# Fitting a nanobody to SpoVG

A phenylalanine stands out on a strand of the septation protein SpoVG from Ruminococcus gnavus, next to a loop carrying prolines and lysines. This protein is the target, and the binder is a nanobody (VHH). Every structure and binding effect described here comes from computation, not measurement.

Target sequence: MNQEIRKEIIKDLELPEIVVQSMSLFPVQPKKTVSIVGIATVEVCGLTIKGVTVKQGQDGLFCNLPQYYSEKDGYRDVVRPTSKRIREAISEAVLQEYKVQKNRRWKT

Starting nanobody: EVKLVESGGGLVQPGGSLRLSCAASGSSVFFVYMGWYRQTPGKQRDLVADIDFEGGTGYGDSVKGRFTISRDNTKNTVYLQMNSLKPEDTAVYYCYGISIDGVGYWGQGTQVTVSS

Predicted complex (target, then binder):
Amino acid sequence: MNQEIRKEIIKDLELPEIVVQSMSLFPVQPKKTVSIVGIATVEVCGLTIKGVTVKQGQDGLFCNLPQYYSEKDGYRDVVRPTSKRIREAISEAVLQEYKVQKNRRWKT
Amino acid sequence: EVKLVESGGGLVQPGGSLRLSCAASGSSVFFVYMGWYRQTPGKQRDLVADIDFEGGTGYGDSVKGRFTISRDNTKNTVYLQMNSLKPEDTAVYYCYGISIDGVGYWGQGTQVTVSS
């Protein structure tokens, strides 16, 4: 138990630096149920992750990590975060950068 | 070098149909967004239809119900099926794509003319 608690604390304290290297905005089609509205390149742990998408759904914006498709296996993650906290940190960084870029287009 | 190449334009009578195709040539590039835009002389390019790599589609109001965008995963090609064509649809139609790197590419355009 103490080792499990220590490992959980260490995971929480070891959140990597997440850098959104670039963000490109898609033309928005407000009549779609779910639209890709942006795509980002993210640096994490010395690796570059391309194809991180920002989507506009009915309940707001969300972020998807890149996937690949095969007929045998269907859609599969290319990048899989090892914890929910890391996934959420990547998503938060990407969504914040999207909002900044969108606001600059409106001269805010 | 990646290029988007449109085909399928031409002259058609009102009420007729055309199918436009857009294919990537050169290096293999995965497009996460592809769309069709159209332009008449002296005006800006207007969105006609778009599709993302997950199959989500969108349409401009003036073409909704008449045009259908689709994507062929096996040929890395996007299509625009244009039905019930009107003289107002006369324009140069451009293919546009955004790569996985976030880089946008325009095609050179194909002329569509709707006239009797």
């Amino acid at each position: 138990m103490n080792q499990e608690i220590r490992k959980e604390i260490i995971k929480d304290l070891e959140l990597p630096e997440i850098v959104v290297q670039s963000m490109s905005l898609f033309p928005v089609q407000p009549k779609k149920t779910v639209s890709i509205v942006g795509i980002a390149t993210v640096e994490v742990c010395g690796l570059t992750i391309k194809g991180v998408t920002v989507k506009q759904g009915q309940d707001g914006l969300f972020c998807n990590l890149p996937q690949y498709y095969s007929e045998k296996d269907g859609y599969r993650d290319v990048v899989r975060p090892t914890s929910k906290r890391i996934r959420e940190a990547i998503s938060e960084a990407v969504l914040q950068e999207y909002k900044v870029q969108k606001n600059r287009r409106w001269k805010t | 070098e990646v290029k988007l190449v449109e085909s399928g334009g031409g002259l058609v009578q009102p009420g007729g149909s055309l199918r436009l195709s857009c294919a990537a040539s050169g290096s293999s590039v995965f497009f996460v967004y592809m769309g069709w835009y159209r332009q008449t002389p002296g005006k800006q390019r207007d969105l006609v239809a778009d599709i993302d790599f997950e199959g989500g589609t969108g349409y401009g109001d003036s073409v909704k119900g008449r045009f259908t965008i689709s994507r062929d995963n096996t040929k890395n090609t996007v299509y625009l099926q244009m039905n019930s064509l009107k003289p107002e649809d006369t324009a140069v139609y451009y293919c546009y794509g955004i790569s996985i790197d976030g880089v946008g590419y325009w095609g050179q355009g194909t002329q569509v003319t709707v006239s009797s």

Residues are numbered sequentially along each chain, not by an antibody scheme. Each mutant is made from, and compared with, the best nanobody so far, called the incumbent. The first incumbent is the starting design, which has no reliable placement on SpoVG.

## 1. Position 98

What does leucine in place of Ile98, in the nanobody's CDR3, achieve?

Prediction: The mutant underperforms in silico. The edit keeps the side chain's size and hydrophobicity while moving its branch point. Neither version docks convincingly, so no contact explains the decline.

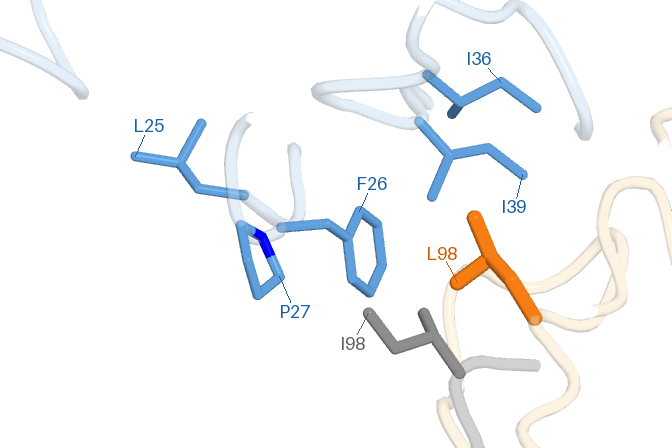
Leucine (new, orange) in place of Ile98 (old, gray), with target residues in blue, including Phe26, Ile36 and Ile39. In every panel, a dashed line is a polar contact in that particular model; the discussion ignores those that don't recur across predictions.

## 2. Positions 53 and 99

How does the binder fare with isoleucine in place of Phe53 in CDR2 and alanine in place of Ser99 in CDR3?

Prediction: It is about level with the incumbent by the score. An aromatic ring and a hydroxyl are gone, the binding mode remains uncertain, and neither edit is kept.

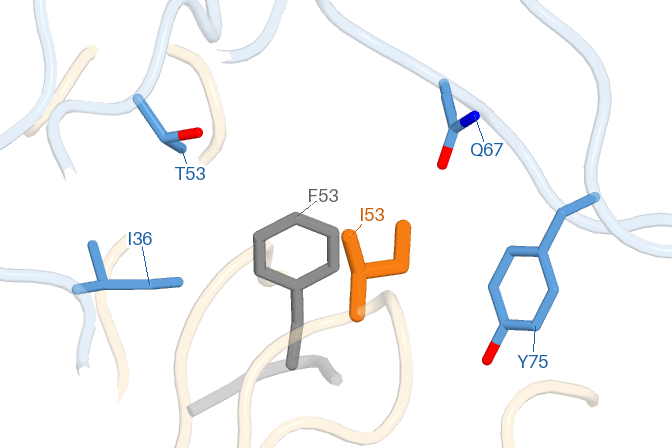
Isoleucine in place of Phe53, with target Ile36, Thr53, Gln67 and Tyr75.

## 3. Position 102

What follows from leucine in place of Gly102 in CDR3?

Prediction: This mutant is inferior by the score. Leucine adds bulk and restricts the backbone, which may hinder the loop, though there is no dependable pose to check.

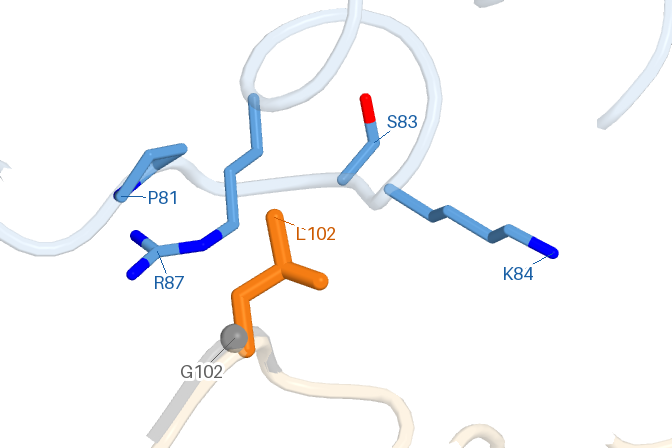
Leucine in place of Gly102, with the old binder overlaid on the new pose and target Pro81, Ser83, Lys84 and Arg87.

## 4. Position 101

Does glutamine in place of Asp101 suit CDR3?

Prediction: It underperforms in silico. A longer, neutral amide replaces the acid, but with both placements unsettled, the cost cannot be traced to a contact.

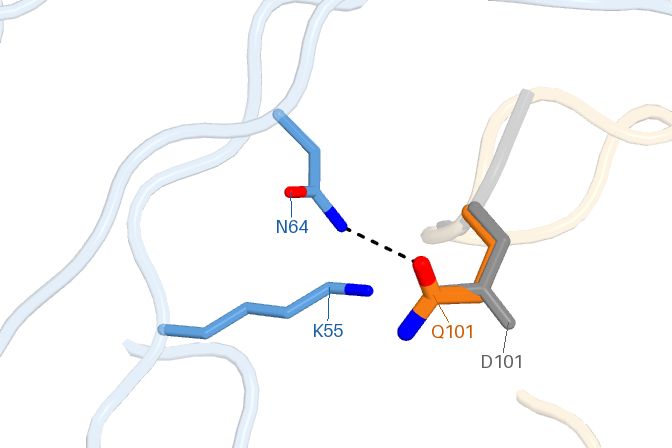
Glutamine in place of Asp101, with the old binder overlaid on the new pose and target Lys55 and Asn64.

## 5. Position 59

What happens with methionine in place of Tyr59 in CDR2?

Prediction: Mutant and incumbent roughly tie in silico. Trading the ring for a flexible thioether leaves the docking unresolved, and tyrosine stays.

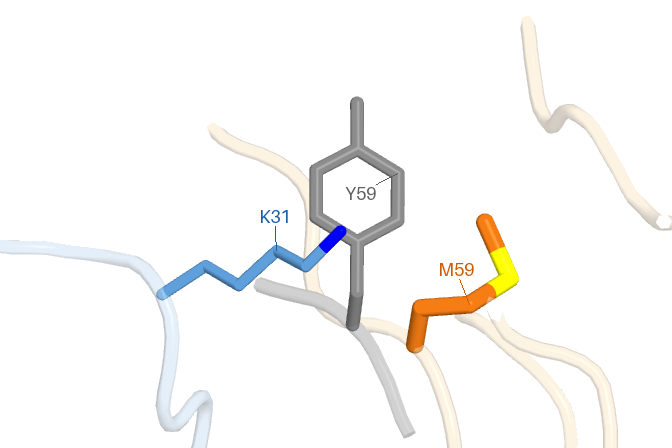
Methionine in place of Tyr59, with target Lys31.

## 6. Position 101

How does histidine in place of Asp101 compare?

Prediction: By the score, it is inferior. Like glutamine, histidine removes a negative charge from CDR3, but no trustworthy pose shows whether charge is the reason.

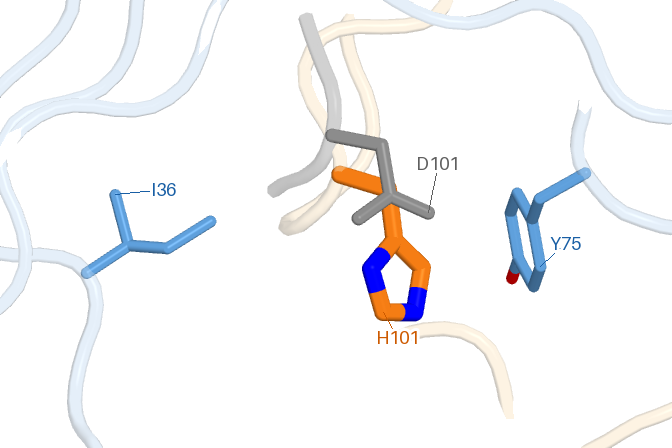
Histidine in place of Asp101, with the old binder overlaid on the new pose and target Ile36 and Tyr75.

## 7. Positions 32 and 50

What comes of leucine in place of Val32 in CDR1, together with tyrosine in place of Asp50 in CDR2?

Prediction: The pair underperforms in silico. Both side chains grow and a charge disappears, without establishing a binding mode. Their separate effects are unknown.

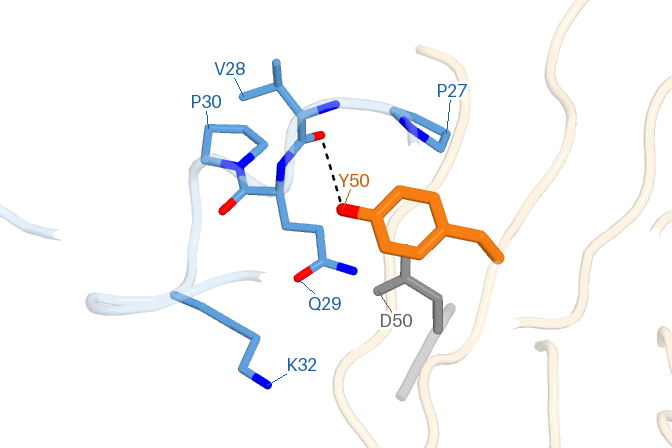
Tyrosine in place of Asp50, with target residues including Gln29, Pro30 and Lys32.

## 8. Position 100

What is the effect of glutamine in place of Ile100 in CDR3?

Prediction: The result is inferior by the score. Losing hydrophobic surface is a plausible cause, although neither design is placed firmly enough to show it.

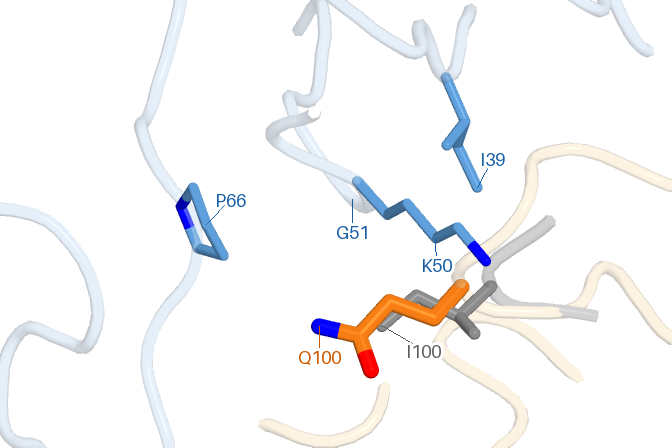
Glutamine in place of Ile100, with target Ile39, Lys50, Gly51 and Pro66.

## 9. Position 59

How does CDR2 take lysine in place of Tyr59?

Prediction: The mutant underperforms in silico, and its placement is still uncertain. Since flexible methionine is tolerated here, the added charge may matter more than the missing ring.

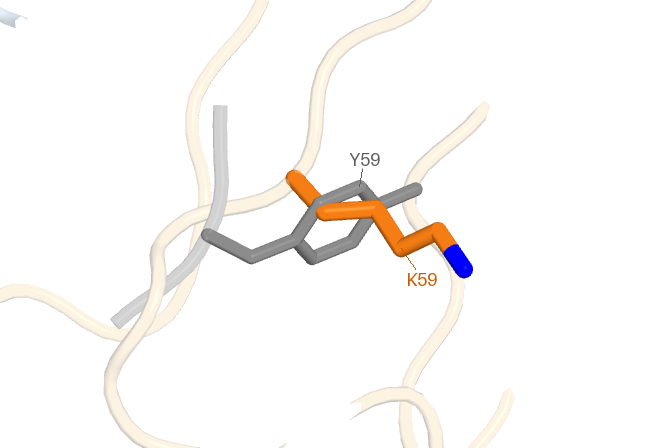
Lysine in place of Tyr59, with the old binder overlaid on the new pose and no target residue near enough to draw.

## 10. Position 101

What about proline in place of Asp101?

Prediction: Proline is inferior by the score. It stiffens CDR3 and, like glutamine and histidine, removes the acid. There are no reliable contacts to interpret.

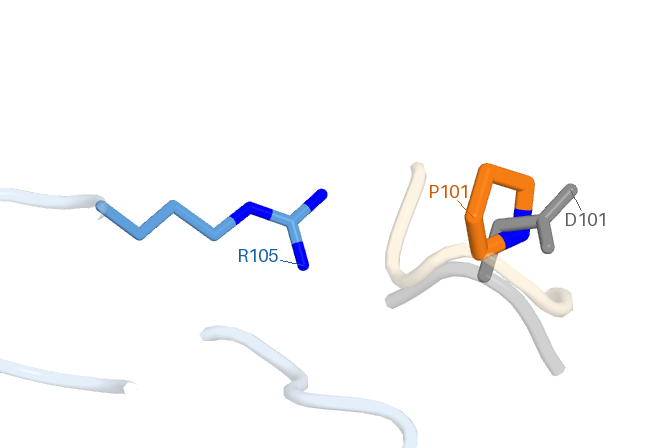
Proline in place of Asp101, with the old binder overlaid on the new pose and target Arg105.

## 11. Positions 33 and 57

Where do methionine in place of Tyr33 in CDR1 and aspartate in place of Thr57 in CDR2 leave the design?

Prediction: It underperforms in silico. One loop loses a ring and the other gains a charge, with no clear pose to reveal which matters. The starting design remains the incumbent.

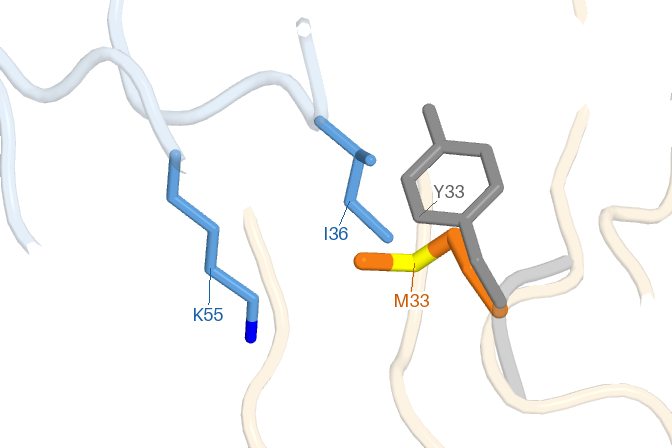
Methionine in place of Tyr33, with the old binder overlaid on the new pose and target Ile36 and Lys55.

## 12. Position 96

What does tryptophan in place of Tyr96 do at the base of CDR3?

Prediction: It outperforms the incumbent by a wide margin in silico and is carried forward. The previously unplaced nanobody now adopts a well-defined pose. Yet Trp96 only grazes target Gln29, so direct contact does not explain the gain. The larger ring may instead support the binder's loops in a shape that fits SpoVG.

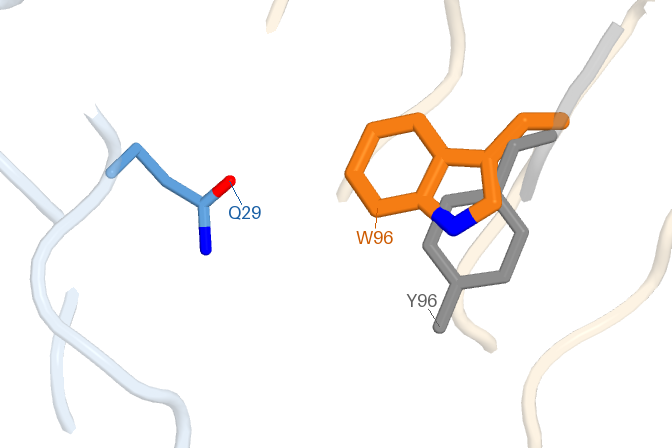
Tryptophan in place of Tyr96, with the old binder overlaid on the new pose and target Gln29.

## 13. Position 59

With Trp96 present, how does leucine in place of Tyr59 perform?

Prediction: It is inferior by the score and is dropped. Either side chain merely brushes target Lys31. Elsewhere, binder Asp50 gains packing against target Lys32, while binder Ile100 loses its packing against target Ile39. That hydrophobic loss may outweigh the gain.

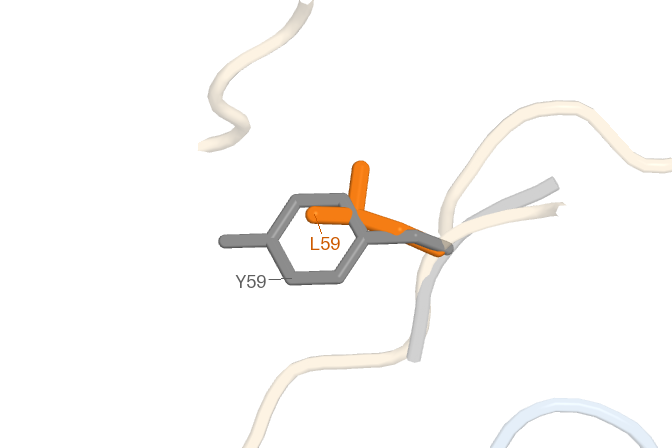
Leucine in place of Tyr59, with no target residue near enough to draw.

## 14. Positions 58 and 101

What results from serine in place of Gly58 in CDR2 and glutamate in place of Asp101 in CDR3?

Prediction: The mutant is far inferior by the score. In the incumbent, Gly58 lightly meets target Lys31 and Lys32, and Asp101 skims target Ser24; after the edits, the pose is no longer reliable. Serine might crowd the lysine loop, or the longer acid might disturb CDR3, but neither edit is isolated.

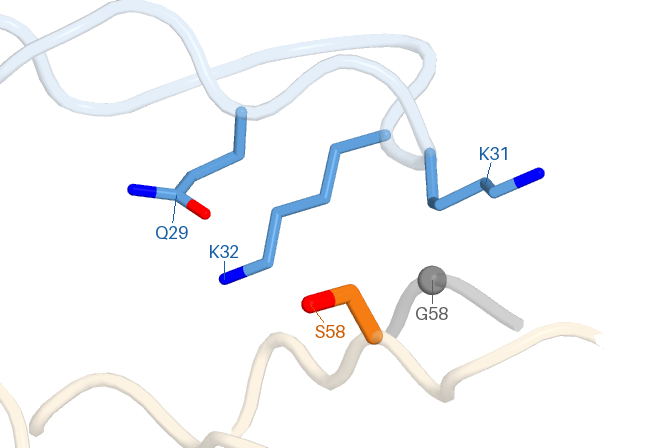
Serine in place of Gly58, with target Gln29, Lys31 and Lys32.

## 15. Position 54

How does tryptophan in place of Glu54 fare in CDR2?

Prediction: It underperforms heavily in silico. Glu54 forms a salt bridge with target Lys55, whereas the mutant has no settled placement. A bulky neutral ring cannot replace that charge pairing, which suggests that the bridge helps anchor CDR2.

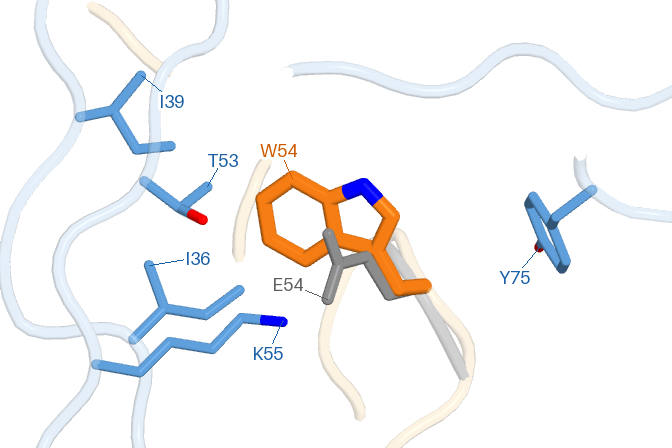
Tryptophan in place of Glu54, overlaid on the earlier pose, with target residues including Lys55 and Tyr75.

## 16. Position 55

What changes with arginine in place of Gly55, the next residue of CDR2?

Prediction: The mutant is superior by the score and becomes the incumbent. Glycine makes no consistent contact with the target, while arginine reaches and rests against target Tyr69. Its long chain and flat, charged tip suit an aromatic surface, so the added packing probably accounts for the improvement.

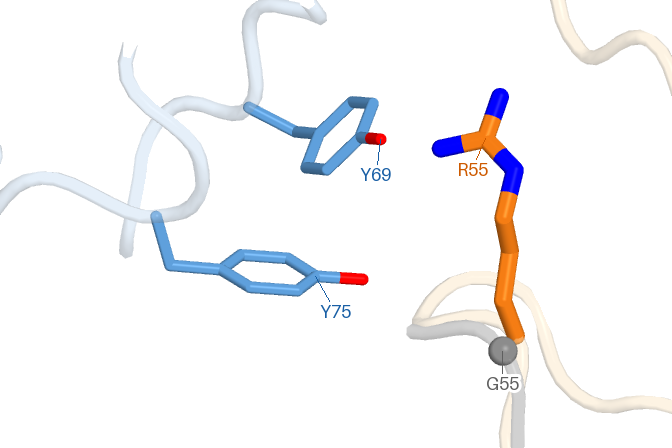
Arginine in place of Gly55, with target Tyr69 and Tyr75.

## 17. Positions 33 and 56

How does the design respond to phenylalanine in place of Tyr33 in CDR1 and tryptophan in place of Gly56 in CDR2?

Prediction: It is markedly inferior by the score, and the incumbent stands. Tyr33 lies against target Phe26, Gln29 and Lys32 and hydrogen-bonds to the backbone of target Ile36. The backbone of Gly56 hydrogen-bonds to target Lys32.

With both replaced, the nanobody no longer docks convincingly. Phenylalanine lacks tyrosine's hydroxyl, and tryptophan may distort a turn that needs glycine. Either or both could be responsible for the large loss.

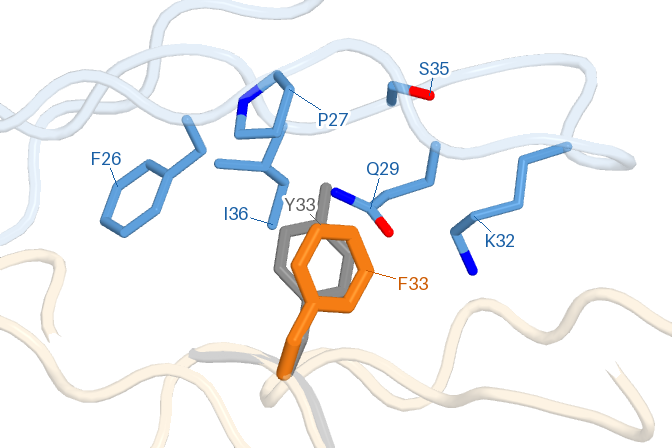
Phenylalanine in place of Tyr33, overlaid on the earlier pose, with target residues including Phe26, Gln29, Lys32 and Ile36.

## 18. Positions 101 and 102

What do glutamate in place of Asp101 and aspartate in place of Gly102 bring to CDR3?

Prediction: Together they underperform badly in silico and are discarded. Asp101 just reaches target Ser24, and Gly102 just reaches target Phe26. Afterwards, Glu101 has no lasting partner, Asp102 forms a salt bridge with target Arg105, and the binder's framework residue Leu47 loses its packing against target Pro30.

A new salt bridge thus guarantees nothing, and may come at the expense of fit elsewhere. Glu101 is also suspect, since it appears in mutant 14 too, but it is not tested alone.

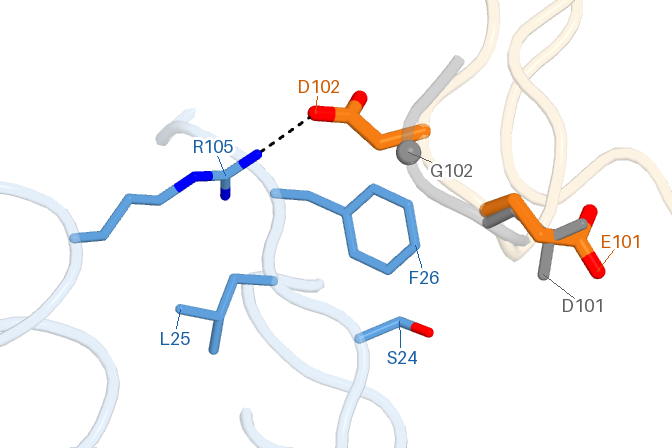
Aspartate in place of Gly102 and glutamate in place of Asp101, with target Ser24, Leu25, Phe26 and Arg105.

## 19. Positions 50 and 98

What is the outcome of asparagine in place of Asp50 in CDR2, combined with leucine in place of Ile98 in CDR3?

Prediction: The mutant outperforms the incumbent in silico, and both edits are kept. Asp50 forms a salt bridge with target Lys32, whereas Asn50 simply packs against it. Leu98 meets target Phe26 as isoleucine does, while binder Tyr33 loses its packing against that ring.

These contacts do not readily explain the gain. Binder Asp52 pairs with target Lys32 in this mutant, so a second acid may be unnecessary. Leu98 alone is inferior in mutant 1, but on a different, unplaced design, so neither edit can take the credit.

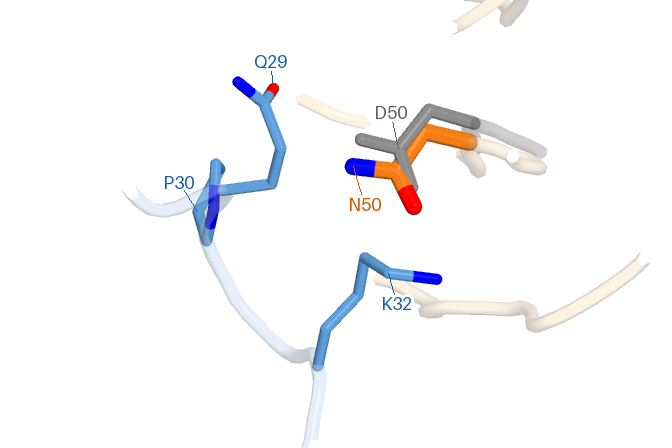
Asparagine in place of Asp50, with target Gln29, Pro30 and Lys32.

## The resulting design

Mutant 19 is the best overall. It carries Asn50, Arg55, Trp96 and Leu98, is far superior to the start by the score, and has a confidently predicted interface.

Final nanobody: EVKLVESGGGLVQPGGSLRLSCAASGSSVFFVYMGWYRQTPGKQRDLVANIDFERGTGYGDSVKGRFTISRDNTKNTVYLQMNSLKPEDTAVYYCWGLSIDGVGYWGQGTQVTVSS

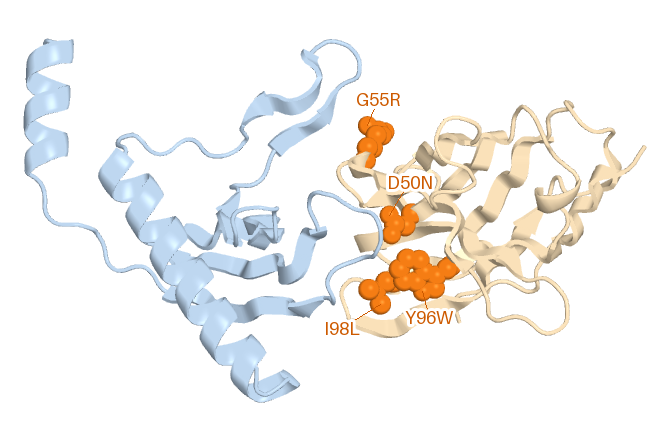
The whole final complex, with the target pale blue, the binder pale orange and side chains that differ from the start as orange spheres.

## What SpoVG wants from a binder

Over the target's strands, the predictions favor hydrophobic and aromatic side chains. Binder Val32 and Leu98 cover target Phe26, and binder Val32, Phe53 and Ile100 gather around target Ile39. Binder Tyr33 and Phe53 meet target Ile36, with the tyrosine also hydrogen-bonding to its backbone. The backbone of binder Ile100 hydrogen-bonds to target Ser24.

Opposite the lysines, they favor well-placed acids: binder Asp52 pairs with target Lys32, binder Glu54 with target Lys55, and binder Asp61 with target Lys31. A neutral amide serves at binder position 50, at least alongside Leu98. Framework Leu47 lies against target Pro30 and Lys31, and binder Arg55 extends the interface to target Tyr69. Tryptophan is strongly favored over tyrosine at binder position 96, despite little direct contact.

The predictions disfavor trading the binder's Glu54 for a bulky neutral ring, making Ile100 polar, replacing Asp101, or putting lysine or leucine at position 59. More tentatively, since the evidence comes mostly from paired edits, they favor keeping the binder's Tyr33 hydroxyl and its glycines at positions 56, 58 and 102.